# Side-chain substitutions in an antibody Fv modelled against a bacterial DUF2158 protein

This site on a bacterial DUF2158 domain-containing protein poses a mixed chemical problem. Its strands carry aromatic and aliphatic side chains among serines, asparagines and charged residues, so a binder must cover nonpolar surface without leaving polar groups short of partners. Every structure and every effect on binding reported here comes from computation, not experiment.

Target sequence: MNEFQEGDVVYLKSGGPAMTITELSENHISYCQWFDKNLELQGSSFNNRVLTKEDPRVINQDYNSPSGYSDQSYDPSE

Starting Fv: VH: EVQLVQSGAEVKKPGESLKISCKGSGYTFAWFYTGWVRQMPGKGLEWMGYIQLFGNILRYSEKFKVQVTISADKSISTAYLQWSSLKASDTAMYYCARTLELGMNGFLIEVWGQGTLVTVSS VL: DIVMTQTPLSLSVTPGQPASISCRSSQSLVNSYGNILLHWYLQKPGQSPQLLIYEADIRVSGVPDRFSGSGSGTDFTLKISRVEAEDVGVYYCMQAVQLPLTFGQGTKVEIK

The predicted pose of the binder on its target:
């Protein structure tokens, strides 16, 4: 069972920018797109095991706080 | 379902030109690399190069960059491999393959076309 | 170019017996992020190559668990715990850490 679907916003478990899944593979690989810190569109494929739907940086924030502060290196992807 | 369908087998004479095709379906063609791999009769696999339209990327193995031209047409989701003047030594099976960029710097040849046999003889 | 060396080049195996194929690279296939960029393909008779295992040890969907990959750095192994008739063909390792992408010579597996 694939826990991801196209359009999901995901992160590398180690951190980094929000990425959008634009295609899934049967082989547990997701193609993702994101904007780098220079606002240039990037794309790559990742093994699903390194992806998470939870922003790793949110773990270090008060869950009741508004999301006005961002420690992301890149703008969120669409 | 991701599929790559190649044009049919070719029998050619030395000196003739040839352009073979690889049509991708079931995915957004321009976002992925399409690679070409040669298999000479009774031999192993040789990566020739790839093209990716989204990033405007075209790369050749040094062995092949003078011998062939790789191109693609986004509007019909088709990649091409082309010779201006065939030689008998070009006789081989040619595969196209959807190629993924893995992680930051790696690649995976993921899904292969059925192959196009090219025979060049007098 | 990274040279990929497979041994043996040919295997003749009694059905139900194990098979093991070695692949050695001329330089490390581990990239700076720790990914192991070694993949295994099977070309069954008369067919296109098909991906079996990627990143050294990850089986693609539909590949039986009798296939397993292992290794790191420059030495890699593909094992088939019990060879079946459908496993015949030529097995290739491929490095994907740098261009040009390069394959081993292939190992032909057949039933005796």
């Amino acid at each position: 069972m694939n826990e991801f679907q196209e359009g999901d916003v995901v992160y590398l478990k180690s951190g980094g920018p929000a990425m959008t899944i634009t295609e899934l593979s049967e082989n547990h690989i997701s193609y993702c797109q994101w904007f780098d810190k220079n606002l240039e569109l990037q794309g790559s494929s990742f093994n699903n095991r390194v992806l998470t739907k939870e922003d790793p940086r949110v773990i270090n924030q008060d869950y009741n706080s508004p999301s006005g502060y961002s420690d992301q290196s890149y703008d969120p992807s669409e | 379902e991701v599929q790559l369908v190649q044009s049919g087998a070719e029998v050619k004479k030395p000196g003739e030109s040839l352009k073979i095709s690889c049509k991708g379906s079931g995915y957004t063609f321009a976002w992925f690399y399409t690679g070409w791999v040669r298999q000479m009769p009774g031999k192993g696999l040789e990566w020739m190069g790839y093209i990716q339209l989204f990033g405007n990327i075209l790369r050749y193995s040094e062995k092949f960059k003078v011998q062939v031209t790789i191109s693609a047409d986004k509007s019909i989701s088709t990649a091409y491999l082309q010779w201006s003047s065939l030689k008998a030594s070009d006789t081989a099976m040619y595969y196209c393959a959807r190629t993924l960029e893995l992680g930051m710097n790696g690649f995976l040849i993921e899904v292969w076309g059925q192959g196009t046999l090219v025979t060049v003889s007098s | 170019d990274i040279v990929m060396t497979q041994t043996p080049l040919s295997l003749s195996v009694t059905p139900g017996q194990p098979a093991s194929i070695s692949c050695r690279s001329s330089q490390s296939l581990v990239n700076s992020y720790g990914n192991i960029l070694l993949h295994w393909y099977l070309q069954k008779p008369g067919q296109s190559p098909q991906l079996l295992i990627y990143e050294a040890d990850i089986r693609v969907s539909g590949v039986p668990d009798r296939f397993s990959g292992s290794g790191s750095g420059t030495d890699f192994t593909l094992k088939i715990s019990r060879v079946e008739a459908e496993d015949v063909g030529v097995y290739y390792c491929m490095q994907a850490v740098q261009l040009p992408l390069t394959f081993g010579q292939g190992t032909k597996v057949e039933i005796k």

Numbering is sequential along each chain, and binder residues are marked heavy or light. Each variant is built on and compared with the working design, the best design up to that point.

## Heavy CDR-H3 and the neighbouring light framework

The first variant changes heavy leucine 102, which rests against target Ile29, to phenylalanine. This variant is predicted to bind more strongly and becomes the working design. The ring keeps the contact with target Ile29 and adds Ser45 and Phe46, while heavy Met104 now meets target Trp34. A broader nonpolar side chain probably covers this surface more fully.

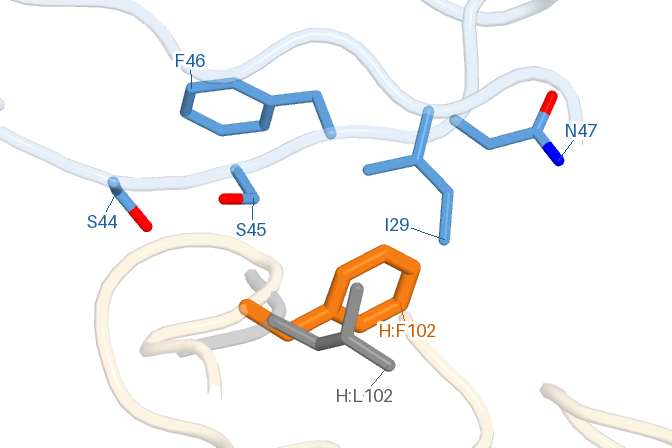
Heavy leucine 102 to phenylalanine, with the old side chain in gray, the new one in orange, and target Ile29, Ser45 and Phe46 in blue. Only one of the repeated predictions is pictured each time, with dashes for its possible hydrogen bonds; the text counts only contacts that most of the models share.

Heavy leucine 100, in contact with target Ser45, is changed to tyrosine. In predicted binding this is a large step backward, and leucine stays. The variant cannot be placed reliably on the target, so there are no contacts to interpret. The position may lack room for a long, rigid ring.

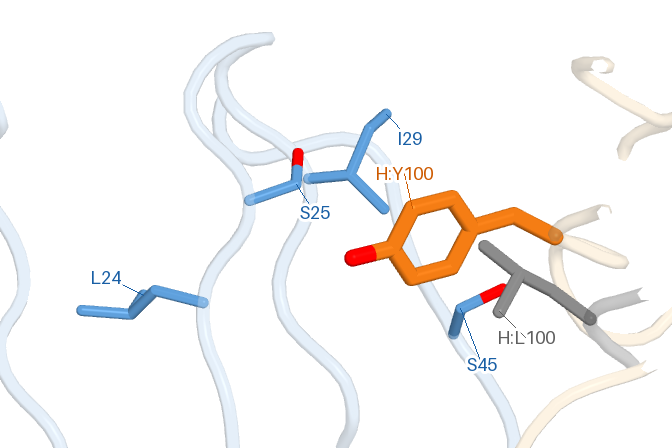
Heavy leucine 100 to tyrosine, near target Ser25, Ile29 and Ser45.

Light tyrosine 54 to tryptophan replaces a framework residue that touches target Ile29 and hydrogen-bonds to Asn47 and the Asn27 backbone. Against the working design, computed binding is weaker, so tyrosine remains. Tryptophan lies against target Ile29 and Asn47 but makes neither hydrogen bond, and heavy Met104 loses contact with target Trp34 and Phe46. Added bulk apparently cannot replace the tyrosine hydroxyl.

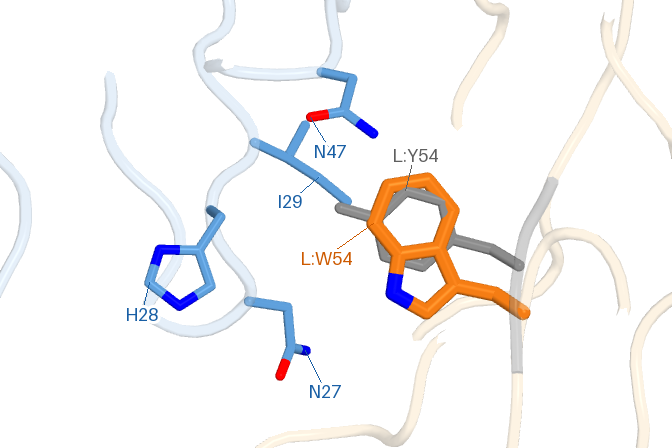
Light tyrosine 54 to tryptophan, near target Asn27, Ile29 and Asn47.

The binder is next changed by heavy glycine 103 to tyrosine, at a residue whose backbone hydrogen-bonds to that of target Ser45. A predicted enhancement of binding follows, and the substitution is carried forward. The backbone bond survives, and the ring reaches target Phe46 and Val50, probably covering nonpolar surface that glycine leaves open.

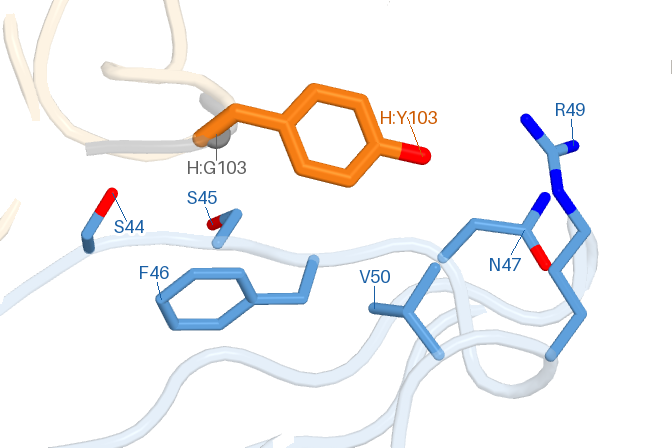
Heavy glycine 103 to tyrosine, near target Ser45, Phe46 and Val50.

Heavy phenylalanine 102 to glutamine removes the ring lying across target Ile29, Ser45 and Phe46. The substitution is expected to make the Fv bind far worse and is dropped. No dependable arrangement of the complex emerges, but a flexible polar amide plausibly makes a poor cover for this largely nonpolar patch.

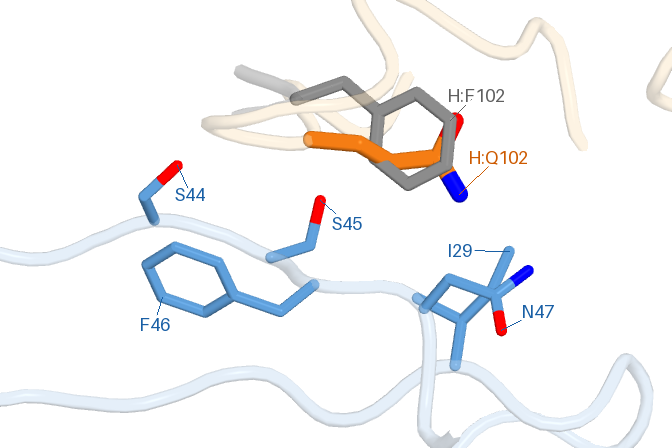
Heavy phenylalanine 102 to glutamine, near target Ile29, Ser45 and Phe46.

Heavy methionine 104 to phenylalanine is paired with light asparagine 35 to alanine. The methionine touches target Trp34 and Phe46 and bonds through its backbone to Ser44, whereas the asparagine has no persistent target contact. The variant is predicted to bind more strongly, and both substitutions are kept. Heavy Phe104 preserves the methionine's contacts and adds target Leu12 and Pro76, while the heavy Glu101 backbone gains a hydrogen bond to target Ser45. Fuller packing in this hydrophobic cluster is a plausible cause, although the effects of the two substitutions cannot be separated.

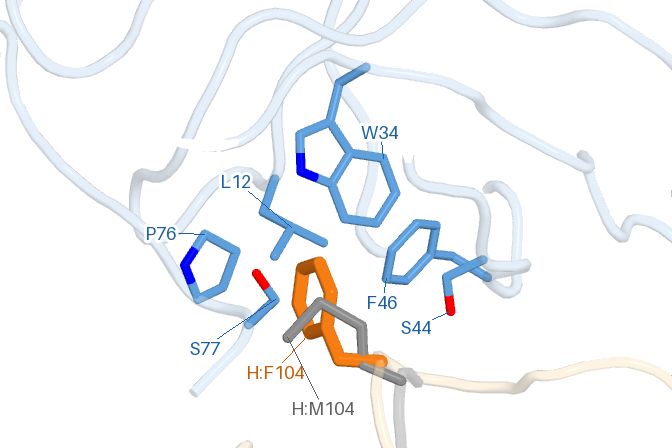
Heavy methionine 104 to phenylalanine, near target Leu12, Trp34, Phe46 and Pro76.

## The CDR-H3 strand pairing and the light-chain loops

Heavy glutamate 101, whose backbone hydrogen-bonds to target Ser44 and Ser45, is changed to glycine. In modelled binding this is a major setback, and glutamate stays. One bond to target Ser45 disappears and the Fv shifts. Heavy Tyr103 loses its contact with target Val50 and a hydrogen bond it makes to the Asn47 backbone in the working design. New contacts, such as heavy Phe54 with target Gln42, do not compensate. Because the glutamate binds through its backbone, the likely cost is a looser loop.

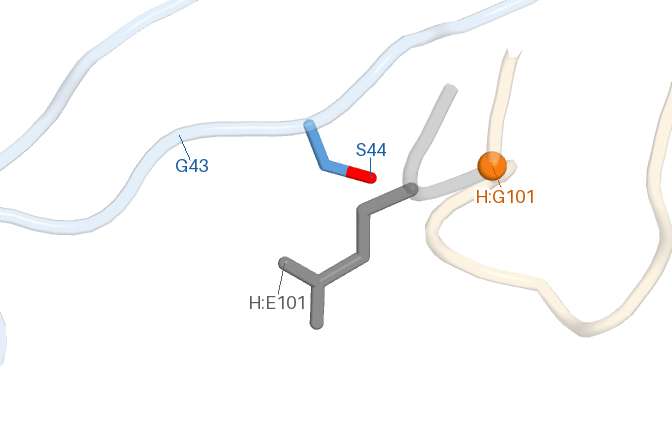
Heavy glutamate 101 to glycine, near target Gly43 and Ser44.

Another variant combines heavy glutamate 101 to glycine, again at target Ser44 and Ser45, with light serine 32 to isoleucine, at a position with no lasting target contact. Relative to the working design, predicted binding is far weaker, and neither substitution is kept. The isoleucine also finds no stable partner. The Fv shifts again and loses the same contacts, which suggests that the glycine dominates the result.

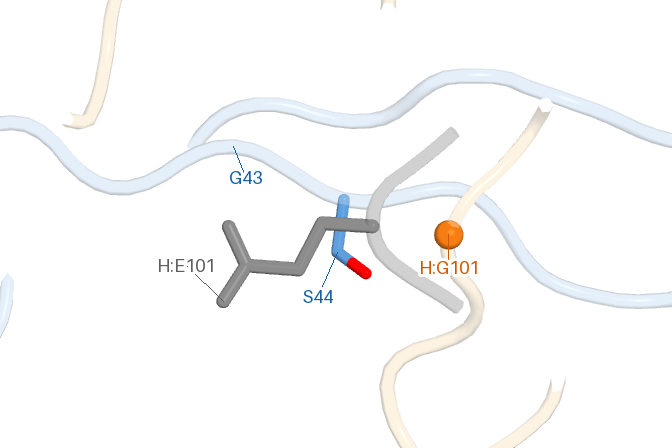
Heavy glutamate 101 to glycine in the paired variant, near target Gly43 and Ser44.

Heavy phenylalanine 102 to valine shortens the side chain spanning target Ile29, Ser45 and Phe46. A severe impairment of computed binding follows, so phenylalanine remains. Valine reaches only target Ser45, and heavy Glu101 loses a backbone bond to that serine. Nonpolar character alone seems insufficient without the ring's reach.

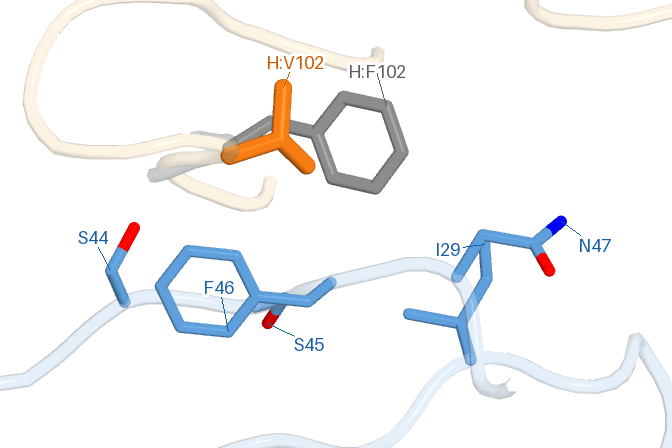
Heavy phenylalanine 102 to valine, near target Ile29, Ser45 and Phe46.

In CDR-L2, light valine 60, which leans on target Asn27, becomes alanine. The Fv is expected to bind about the same, and the working design keeps valine. Alanine only grazes target Asn27, while heavy Leu100 meets target Ile29 and heavy Glu110 hydrogen-bonds to target Ser25 and Asn27. The valine contact may be worth little, or these gains may offset its loss.

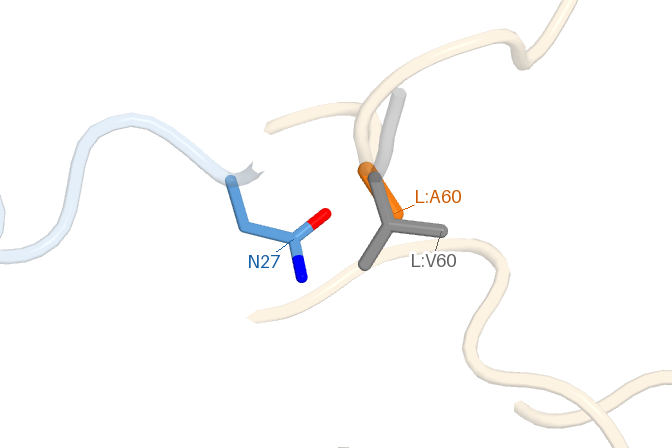
Light valine 60 to alanine, near target Asn27.

Heavy glutamate 101 to glutamine and heavy phenylalanine 102 to valine together alter the backbone partner of target Ser44 and Ser45 and the ring over Ile29, Ser45 and Phe46. The variant is predicted to bind much less strongly and is set aside. Glutamine lacks one backbone bond to target Ser45, and valine merely brushes the two serines. Valine alone already causes a large predicted loss, so the effect of glutamine is unresolved.

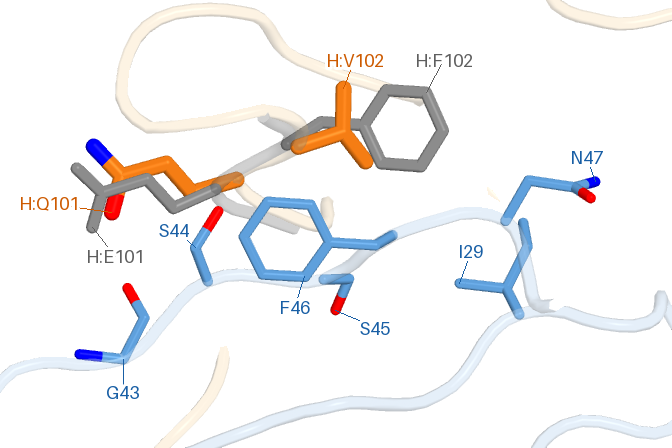
Heavy glutamate 101 to glutamine and phenylalanine 102 to valine, near target Ile29, Ser44, Ser45 and Phe46.

## The surface around target Phe46 and Asn47

Heavy tyrosine 103, which touches target Phe46 and Val50 and hydrogen-bonds to the Ser45 and Asn47 backbones, is changed to phenylalanine. For predicted binding this is a step backward, and tyrosine stays. The ring contacts and backbone pairing persist, but the bond to target Asn47 is gone. Light Tyr54 also loses its bond to that asparagine, and light Glu55 bonds to it in place of a salt bridge with target Arg49. The hydroxyl appears to help organize this polar network.

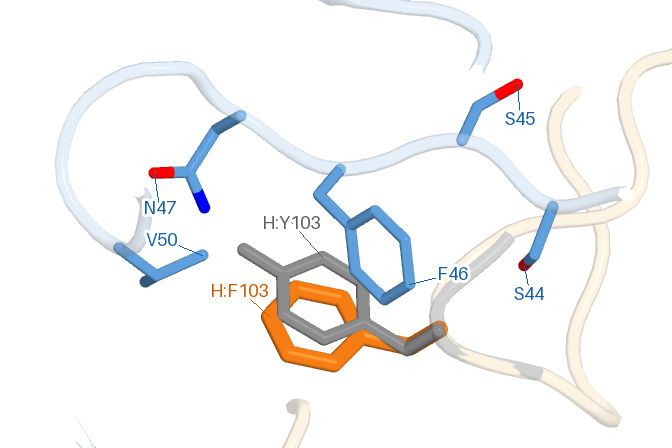
Heavy tyrosine 103 to phenylalanine, near target Phe46, Asn47 and Val50.

Heavy tyrosine 103 to threonine puts a short side chain where the phenol meets target Phe46, Asn47 and Val50. Compared with the working design, modelled binding is weaker, and the substitution is dropped. Only the backbone bond to target Ser45 remains. Threonine has a hydroxyl but probably cannot carry it far enough.

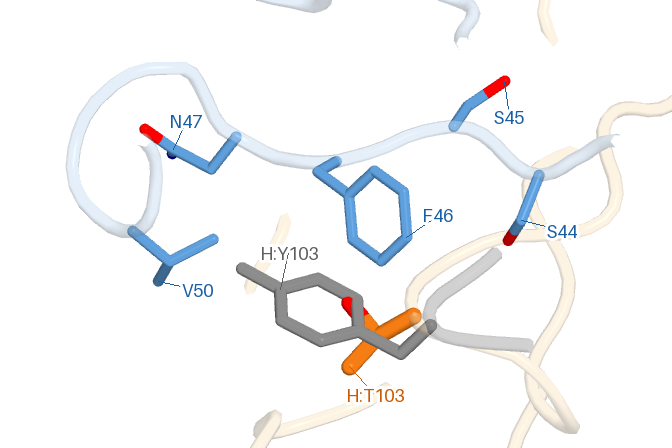
Heavy tyrosine 103 to threonine, near target Ser45, Phe46, Asn47 and Val50.

Heavy phenylalanine 102 to leucine and heavy tyrosine 103 to glutamine replace rings that together cover target Ile29, Ser45, Phe46 and Val50. What follows is a large predicted loss of binding, and both rings are retained. Leucine misses target Ile29, glutamine keeps only the backbone bond to Ser45, and the salt bridge from light Glu55 to target Arg49 breaks. Both substitutions plausibly contribute.

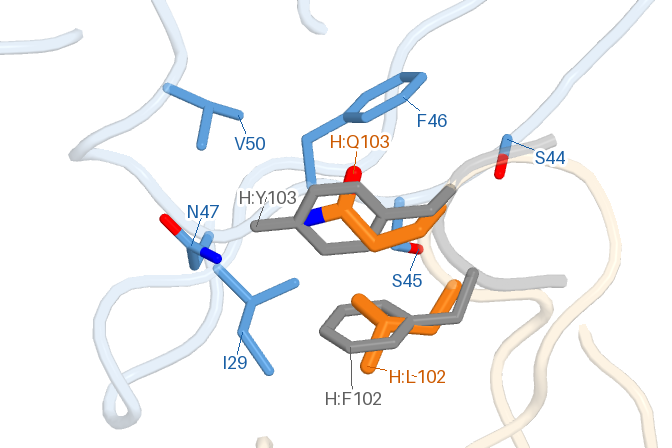
Heavy phenylalanine 102 to leucine and tyrosine 103 to glutamine, near target Ile29, Phe46, Asn47 and Val50.

## The CDR-H2 and CDR-L2 edges

Heavy glycine 55 to lysine is paired with light serine 61 to histidine. The glycine has no regular target contact, while the serine hydrogen-bonds to the target Glu26 backbone and, through its own backbone, to Asn27. The pair is expected to make the Fv bind better and is kept. Light His61 retains the bond to target Asn27 and both rests against and hydrogen-bonds to Glu26, whereas heavy Lys55 only skims target Gln42. Histidine may suit the acidic side chain and lysine may add favorable charge, but neither is tested alone.

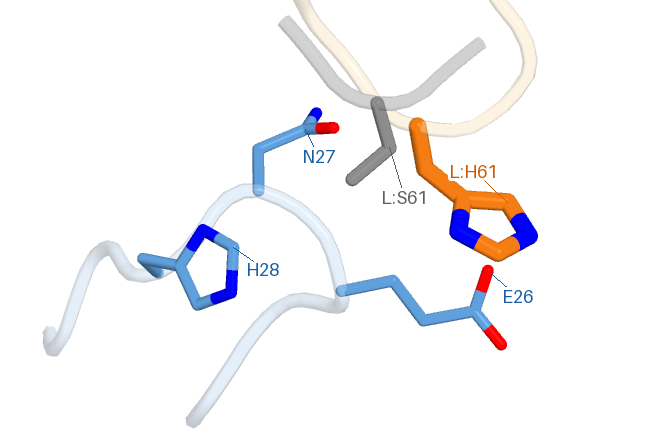
Light serine 61 to histidine, near target Glu26, Asn27 and His28.

## The whole interface

The best design overall carries heavy Lys55, Phe102, Tyr103 and Phe104 with light Ala35 and His61. It is predicted to bind far better than the starting Fv, and its interface is modelled with confidence.

Final Fv: VH: EVQLVQSGAEVKKPGESLKISCKGSGYTFAWFYTGWVRQMPGKGLEWMGYIQLFKNILRYSEKFKVQVTISADKSISTAYLQWSSLKASDTAMYYCARTLEFYFNGFLIEVWGQGTLVTVSS VL: DIVMTQTPLSLSVTPGQPASISCRSSQSLVNSYGAILLHWYLQKPGQSPQLLIYEADIRVHGVPDRFSGSGSGTDFTLKISRVEAEDVGVYYCMQAVQLPLTFGQGTKVEIK

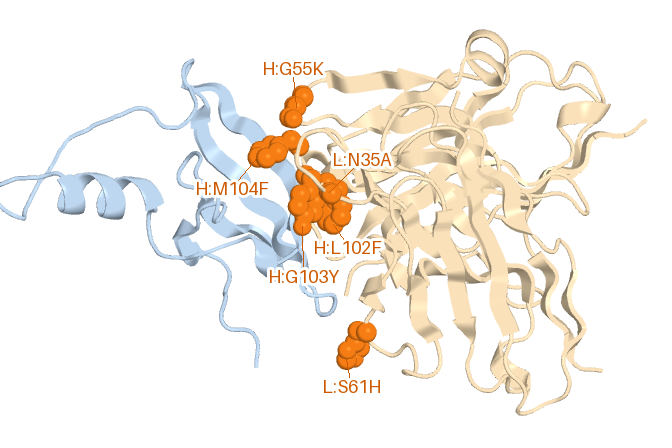
The final complex, with the target in pale blue, the binder in pale orange, and side chains that differ from the start as orange spheres.

The predictions favor a CDR-H3 that hydrogen-bonds through its backbone to target Ser44 and Ser45 and presents three consecutive aromatic side chains. Heavy Phe102 spans target Ile29 and Phe46, and heavy Tyr103 covers target Phe46 and Val50 while its hydroxyl reaches the Asn47 backbone. Heavy Phe104, supported only as part of a pair, meets target Leu12, Trp34 and Phe46.

Around this core, the favored design keeps polar partners: light Tyr54 for target Asn27 and Asn47, light His61 for target Glu26, and salt bridges from heavy Arg98 to target Glu23 and from light Glu55 to target Arg49. Heavy Trp31, Phe32 and Phe54 add aromatic contacts whose importance is untested, and light position 60 tolerates alanine. The predictions disfavor tyrosine at heavy 100, glycine at heavy 101, smaller or polar side chains at heavy 102, loss of the ring or hydroxyl at heavy 103, and tryptophan at light 54.